# Fitting a nanobody to a helix and strand surface of acylphosphatase

This site on bacterial acylphosphatase mixes oily side chains with charged ones, along a helix and the neighboring strands. A binder has to cover the nonpolar surface without crowding it or stranding the charges nearby. All structures and binding effects described here come from calculation, and none was measured at the bench.

Target sequence: MTATWQIVVHGLVQGVGFRAACVVEARRIGLAGWVRNRRDGTVEAIAHGEAEQLLALCEWMRQGPPGAQVSSCDVDRTWVAELPLKGFEQRASI

Starting nanobody (VHH): QVQLQESGGGLVQAGGSLRLSCAASGSLGEIKYAGWYRQAPGKQREFVAISNKRVIVYAGSVKGRFTISRDNAKNTVYLQMNSLEPEDTAVYYCNVHVDGRDYWGQGTQVTVSA

Folding the sequences together gives this model.
């Protein structure tokens, strides 16, 4: 069963290569979606795929790349809606 | 071949608590992950909680109020629901993933009155 999750990581997570590493990991796992920085200092991912794939991304995001210090990794929104997402990419910060 | 039986649903007033159980039986391999979903009338089924050996994830709407847990000796998955709100009213379904397959229970009704 596929789902779409909004995943937000807090901590020292910007300026450490988080987004680029997240793209690599999400593509390896086989998820569709995107990742971006937010003005509040967080990193936000929208990820779509199977529950096992989504859990794997969350597990990785709780660790992050070398240099990251993740204080929390939260799934803030979930939905079953089939978003028209292909591949996984980095998006512009907001 | 795995069968799931949910129990523990019912009618409760807002602010109350319920504990749902999901007993798994049959030819059980390793449970890779287990979770709870819910569906209110006229809405799509939505994620509530899911866990594997390393992580537990909750939907934002239930975080801090609901707790998923597992008793491996009994092959049972639980959902402790505290501080229930009328918006939590739904049929709750448990899900387990074993040997590359998802299994679902038949659902248990939770009704939260104001």
């Amino acid at each position: 069963m596929t789902a779409t999750w909004q995943i937000v990581v807090h901590g020292l997570v910007q300026g450490v290569g988080f987004r680029a590493a997240c793209v690599v990991e999400a593509r390896r796992i086989g998820l569709a979606g995107w990742v971006r920085n937010r003005r509040d200092g967080t990193v936000e991912a929208i990820a779509h795929g199977e529950a096992e794939q989504l859990l794997a991304l969350c597990e990785w995001m709780r660790q992050g790349p070398p240099g990251a210090q993740v204080s929390s990794c939260d799934v803030d929104r979930t939905w079953v809606a089939e978003l028209p997402l292909k591949g996984f990419e980095q998006r512009a910060s907001i | 071949q795995v069968q799931l039986q949910e129990s523990g649903g019912g009618l409760v007033q807002a602010g109350g608590s319920l504990r749902l159980s999901c007993a798994a039986s049959g030819s059980l391999g390793e449970i890779k992950y287990a979770g709870w979903y819910r569906q209110a009338p006229g809405k799509q089924r939505e994620f509530v909680a899911i866990s594997n050996k390393r992580v537990i994830v909750y939907a934002g709407s239930v975080k801090g109020r609901f707790t998923i847990s597992r008793d491996n000796a009994k092959n049972t998955v639980y959902l402790q629901m505290n501080s229930l709100e009328p918006e939590d009213t739904a049929v709750y379904y448990c899900n387990v993933h074993v040997d590359g397959r998802d299994y679902w229970g038949q659902g248990t009704q939770v009704t939260v009155s104001a």

Numbering runs sequentially along each chain, with no antibody scheme. Mutations are always in the binder, and each step modifies the incumbent, the best design so far.

## CDR2 and CDR1 along the helix

Step 1 is R54K, in CDR2, where the arginine lies against target E59 and forms a salt bridge with it. The swap is predicted to be tolerated, and the starting design remains the incumbent. Lysine keeps both interactions, although binder F47 loses touch with target W5. Either long, positive side chain seems able to serve this glutamate.

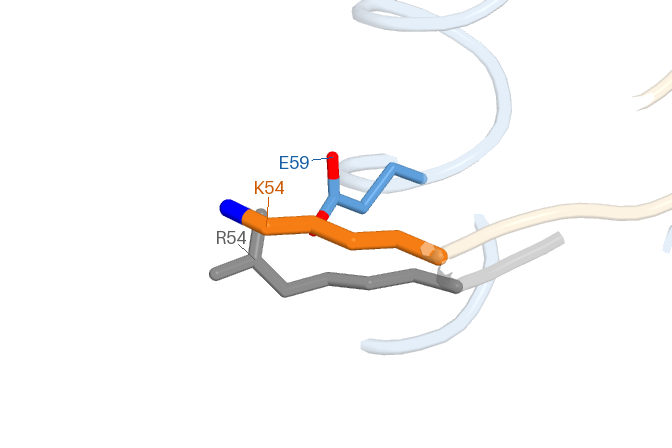
R54K beside target E59, with the old side chain in gray, the new one in orange and target residues in blue. The close-ups each come from a single predicted structure, whose polar contacts are dashed; the description keeps to bonds found in a majority of the models.

Step 2, R54I+I56P, replaces that arginine along with an isoleucine that makes a hydrogen bond to target R62 through the backbone. Predicted affinity falls sharply, and the calculation finds no reliable binding mode. Isoleucine cannot form a salt bridge, while proline lacks an amide hydrogen and restricts the backbone, so either could be responsible.

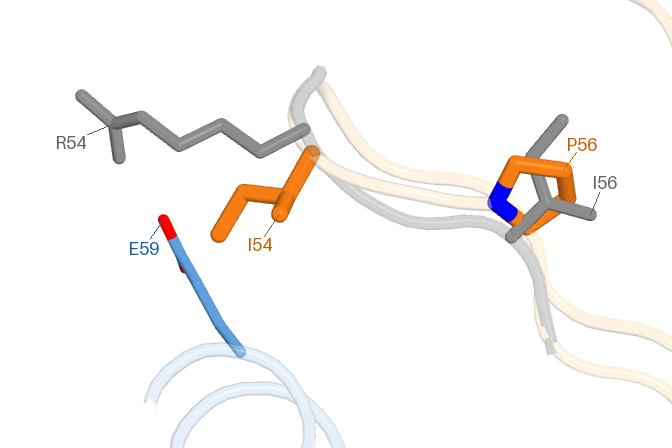
R54I+I56P near target E59, with the variant laid onto the incumbent's pose.

In step 3, Y33W+I56Q changes position 56 again, together with the CDR1 tyrosine resting on target A51, E52 and L55. The pair is strongly disfavored by the calculation, with no convincing complex. Glutamine can still make backbone hydrogen bonds, which casts suspicion on the tryptophan, but this step cannot separate them.

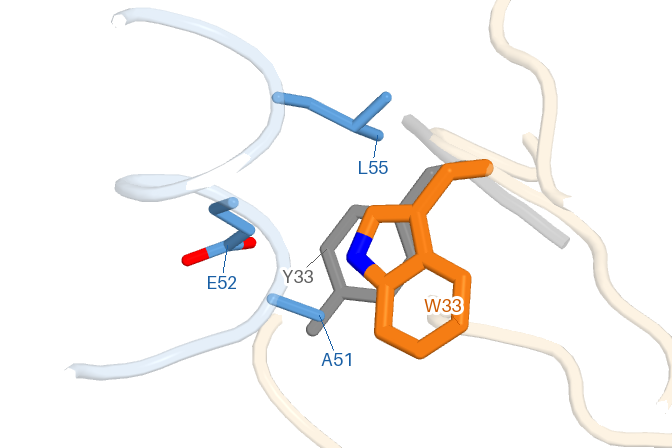
Y33W with target A51, E52 and L55.

Step 4 tries R54E alone, reversing the charge that pairs with target E59. This is predicted to be very damaging. No dependable pose emerges, probably because an attraction has become a repulsion between two carboxylates.

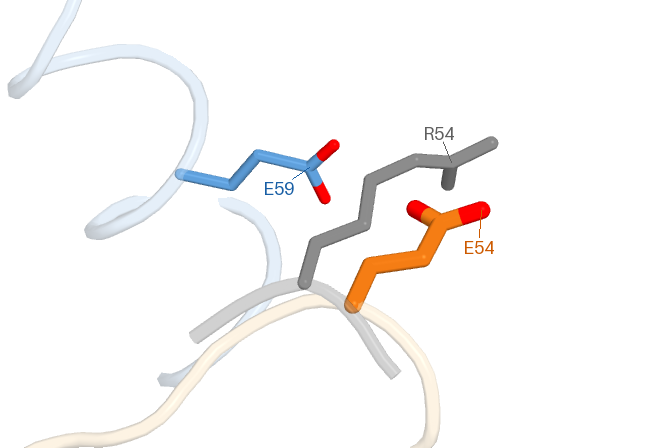
R54E next to target E59.

Step 5 isolates Y33W, at the tyrosine covering target A51, E52 and L55. The variant is expected to be a much weaker binder and has no trustworthy placement. Tryptophan is therefore enough to explain step 3, perhaps because its larger ring system cannot fit against the helix.

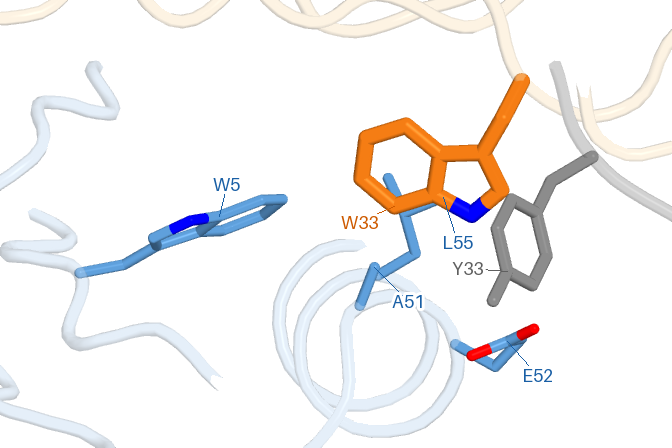
Y33W among target W5, A51, E52 and L55.

Step 6, V55I, adds one carbon to a CDR2 side chain that touches target E59 and R62. Predicted affinity rises, making this the new incumbent. The isoleucine keeps E59 and trades R62 for target L55 and C58, so the extra length plausibly buries more nonpolar surface. Elsewhere, binder Q44 meets target W79 and binder F47 meets target D76, while binder D102 comes near the like-charged target E50.

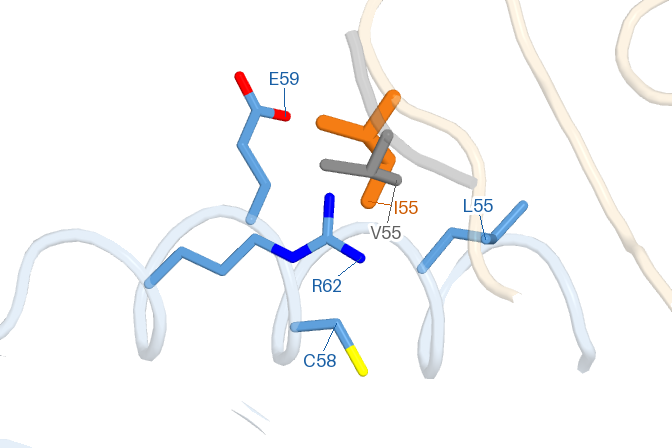
V55I with target L55, C58, E59 and R62.

Step 7 goes larger with I55W, replacing the isoleucine that sits on target L55, C58 and E59. The calculation heavily disfavors it and cannot settle on a pose. Room for one more carbon apparently does not mean room for an indole.

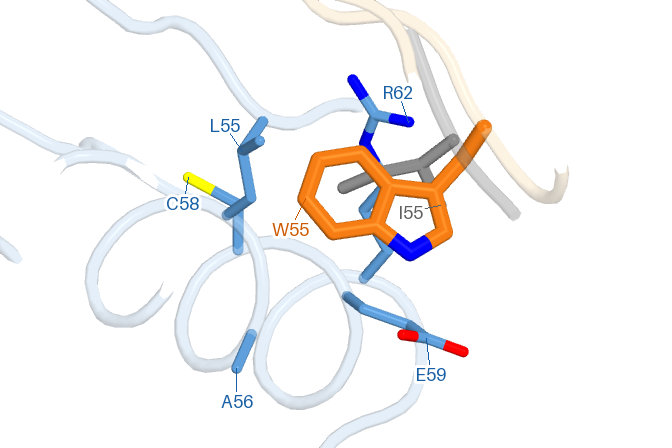
I55W laid onto the incumbent's pose, with target L55, A56, C58, E59 and R62.

## The middle of the interface, from helix to strand

Step 8 is R54E+A59N, altering the partner of target E59 and a CDR2 alanine that only grazes target V75 and D76. Predicted affinity drops steeply, leaving no credible complex. R54E did this alone in step 4, so little can be learned about the asparagine.

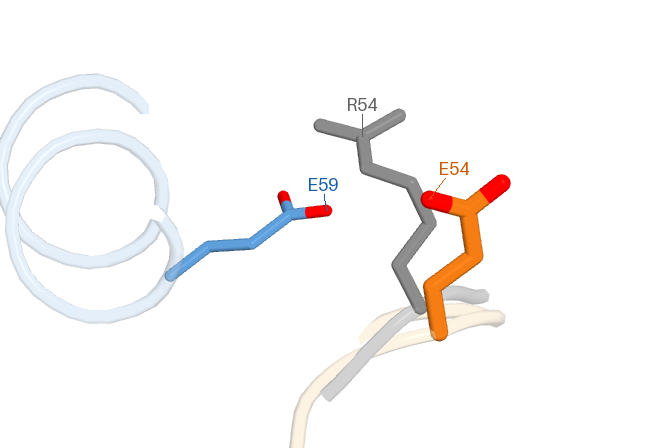
R54E near target E59, with the variant laid onto the incumbent's pose.

Step 9, I50T, puts a smaller, polar residue where a CDR2 isoleucine contacts target W5 and L55. The result is expected to bind far more weakly. Threonine holds L55 but loses W5, and the framework contacts shift: binder Q44 leaves target W79, and binder F47 exchanges target D76 and R77 for T78. The likely cost is poorer coverage of the hydrophobic patch, with a hydroxyl in oily surroundings.

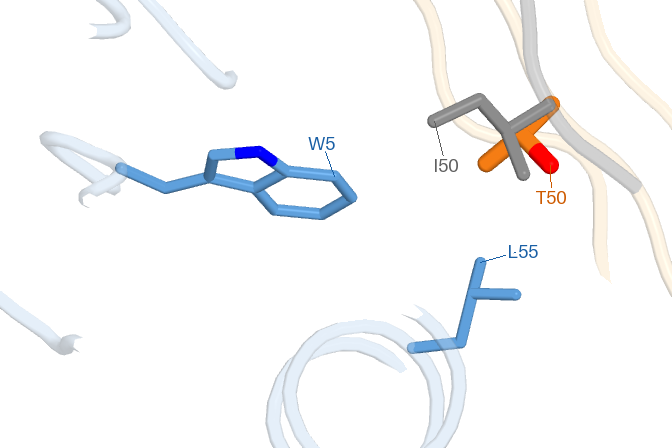
I50T with target W5 and L55.

Step 10, Y58F, removes the hydroxyl from a CDR2 tyrosine that just brushes target V75. It is predicted to be damaging. Phenylalanine makes the same faint contact, and binder F47 loses target D76, but the contacts offer no clear explanation.

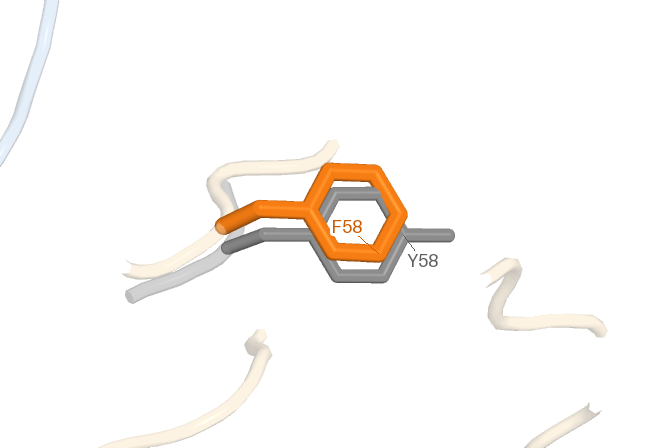
Y58F, with no target residue close enough to be drawn.

Step 11, R54T+H97R, changes the arginine paired with target E59 and a CDR3 histidine that has no consistent target contact. Predicted affinity falls. Threonine still touches E59, without the salt bridge, and the new arginine only skims target M1 and E52. Losing the ion pair is a plausible cause, though neither mutation is tested alone.

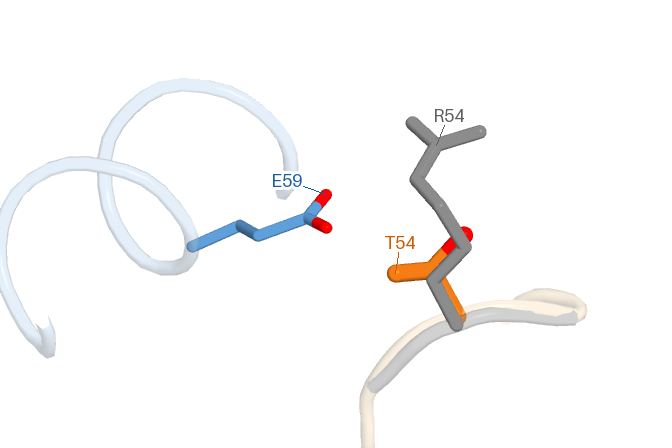
R54T beside target E59.

Step 12 tries I55Y at the isoleucine contacting target L55, C58 and E59. The calculation disfavors it by a wide margin and gives no reliable pose. Taken with tryptophan, this suggests that the spot is too tight for large aromatic side chains.

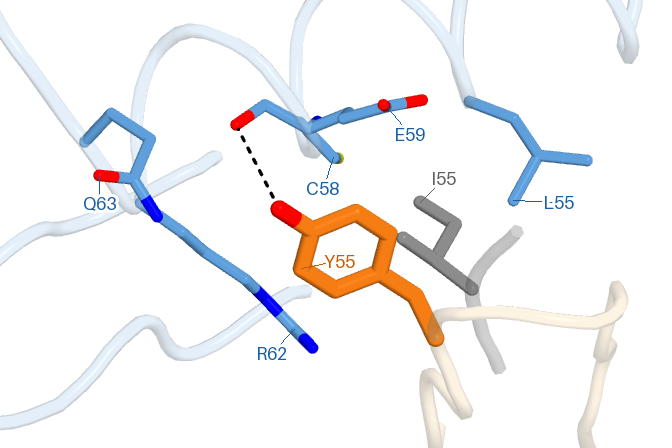
I55Y with target L55, C58, E59, R62 and Q63.

Step 13, A59L, enlarges the alanine at the fringe of target V75 and D76. This is predicted to be advantageous, and the incumbent now carries V55I+A59L. Leucine adds only a glancing contact with target R77. Farther off, binder K32 gains contact and a salt bridge with target E52, a pairing also seen in the starting design. Binder D102 is no longer close to target E50, and binder F47 lets go of target D76. The benefit may come from a small resettling of the whole interface.

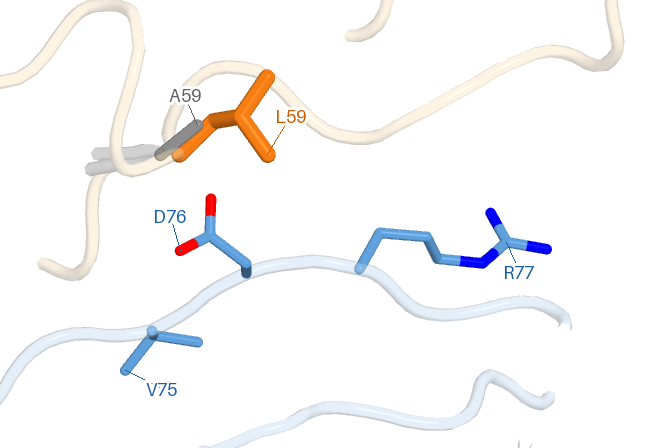
A59L with target V75, D76 and R77.

Step 14 is N52L+I56E, both in CDR2. The asparagine rests on target L55, and the isoleucine supplies the backbone hydrogen bond to target R62. The pair is predicted to be severely damaging, with no well-defined binding mode. Leucine might disturb the loop's shape, or glutamate might be unwelcome on this acidic surface, but their effects cannot be separated.

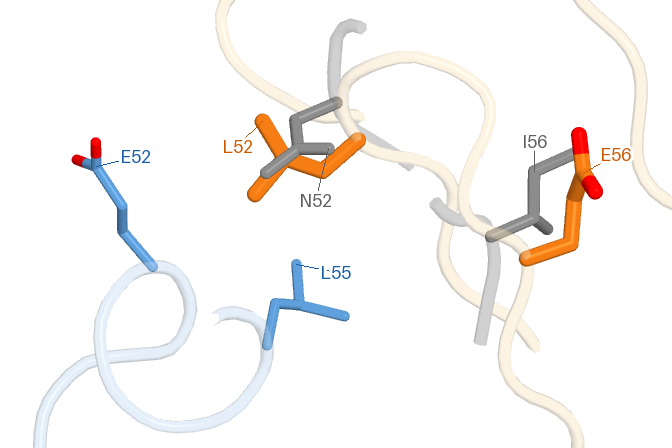
N52L+I56E near target E52 and L55.

Step 15, I50L+R54K, makes conservative changes to the residues touching target W5 and L55 and target E59, respectively. The variant is expected to be a stronger binder and becomes the incumbent, keeping V55I+A59L. Leucine retains both hydrophobic contacts, lysine retains the salt bridge, and binder R45 gains contact with target M1. Because R54K was neutral earlier, a better fit from leucine's branching is a reasonable guess, but I50L is never tested by itself.

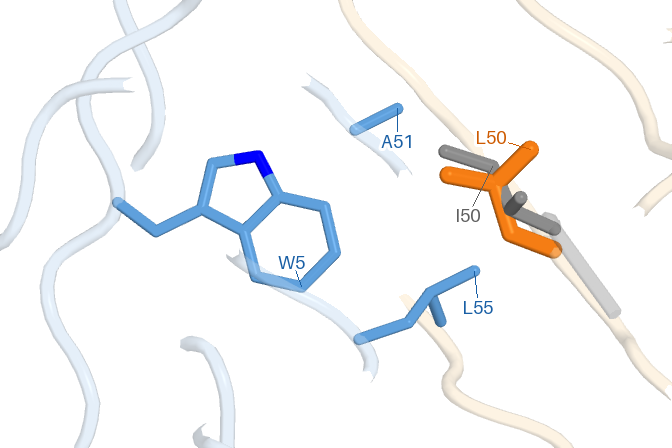
I50L with target W5, A51 and L55.

## CDR3 and the target's N-terminus

Step 16, D102N, neutralizes a CDR3 aspartate that hydrogen bonds to the backbone of target M1. It is disfavored by the calculation. Asparagine makes only marginal contact with M1, and binder R45 loses its contact there too. The carboxylate may be the better partner because a free N-terminus can carry positive charge.

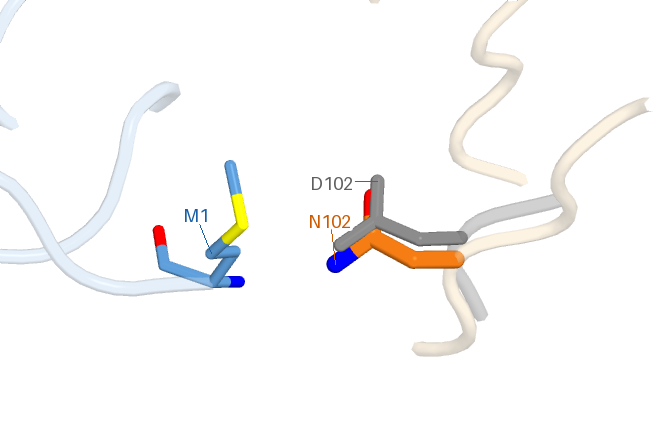
D102N next to target M1.

## What the target wants

The best design is the one from step 15, carrying I50L+R54K+V55I+A59L. It is expected to be a much stronger binder than the start, and its interface is modelled with confidence.

Final sequence: QVQLQESGGGLVQAGGSLRLSCAASGSLGEIKYAGWYRQAPGKQREFVALSNKKIIVYLGSVKGRFTISRDNAKNTVYLQMNSLEPEDTAVYYCNVHVDGRDYWGQGTQVTVSA

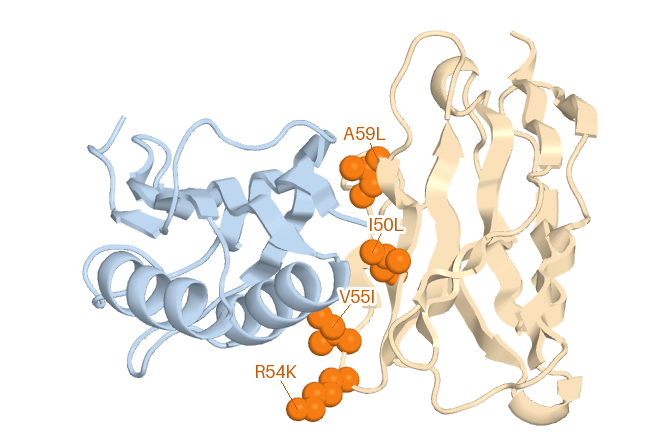
The whole final complex, with the target in pale blue, the binder in pale orange and side chains that differ from the start as orange spheres.

The predictions favor medium-sized aliphatic residues over target W5, L55 and C58, supplied by binder L50, I55 and V57, with Y33 alongside on the helix. They favor arginine or lysine at binder position 54, facing target E59, and binder K32 and K63 similarly pair with target E52 and D74. At the edges, they prefer leucine to alanine at binder position 59, tyrosine to phenylalanine at 58, and aspartate to asparagine at 102.

The modelled interface also includes backbone hydrogen bonds linking binder I56 to target R62, G60 to V75, and Q44 to V80. Binder F47 covers target W5, V75 and T78, while binder Y37, R45 and W104 surround target M1. Of these, only position 56 is mutated, and never alone, so their individual importance is unknown.

The calculations argue against tryptophan at binder position 33, large aromatics at 55, threonine at 50 and, emphatically, a negative charge at 54. Overall, they favor modest adjustments to hydrophobic shape that leave the charge pairs intact.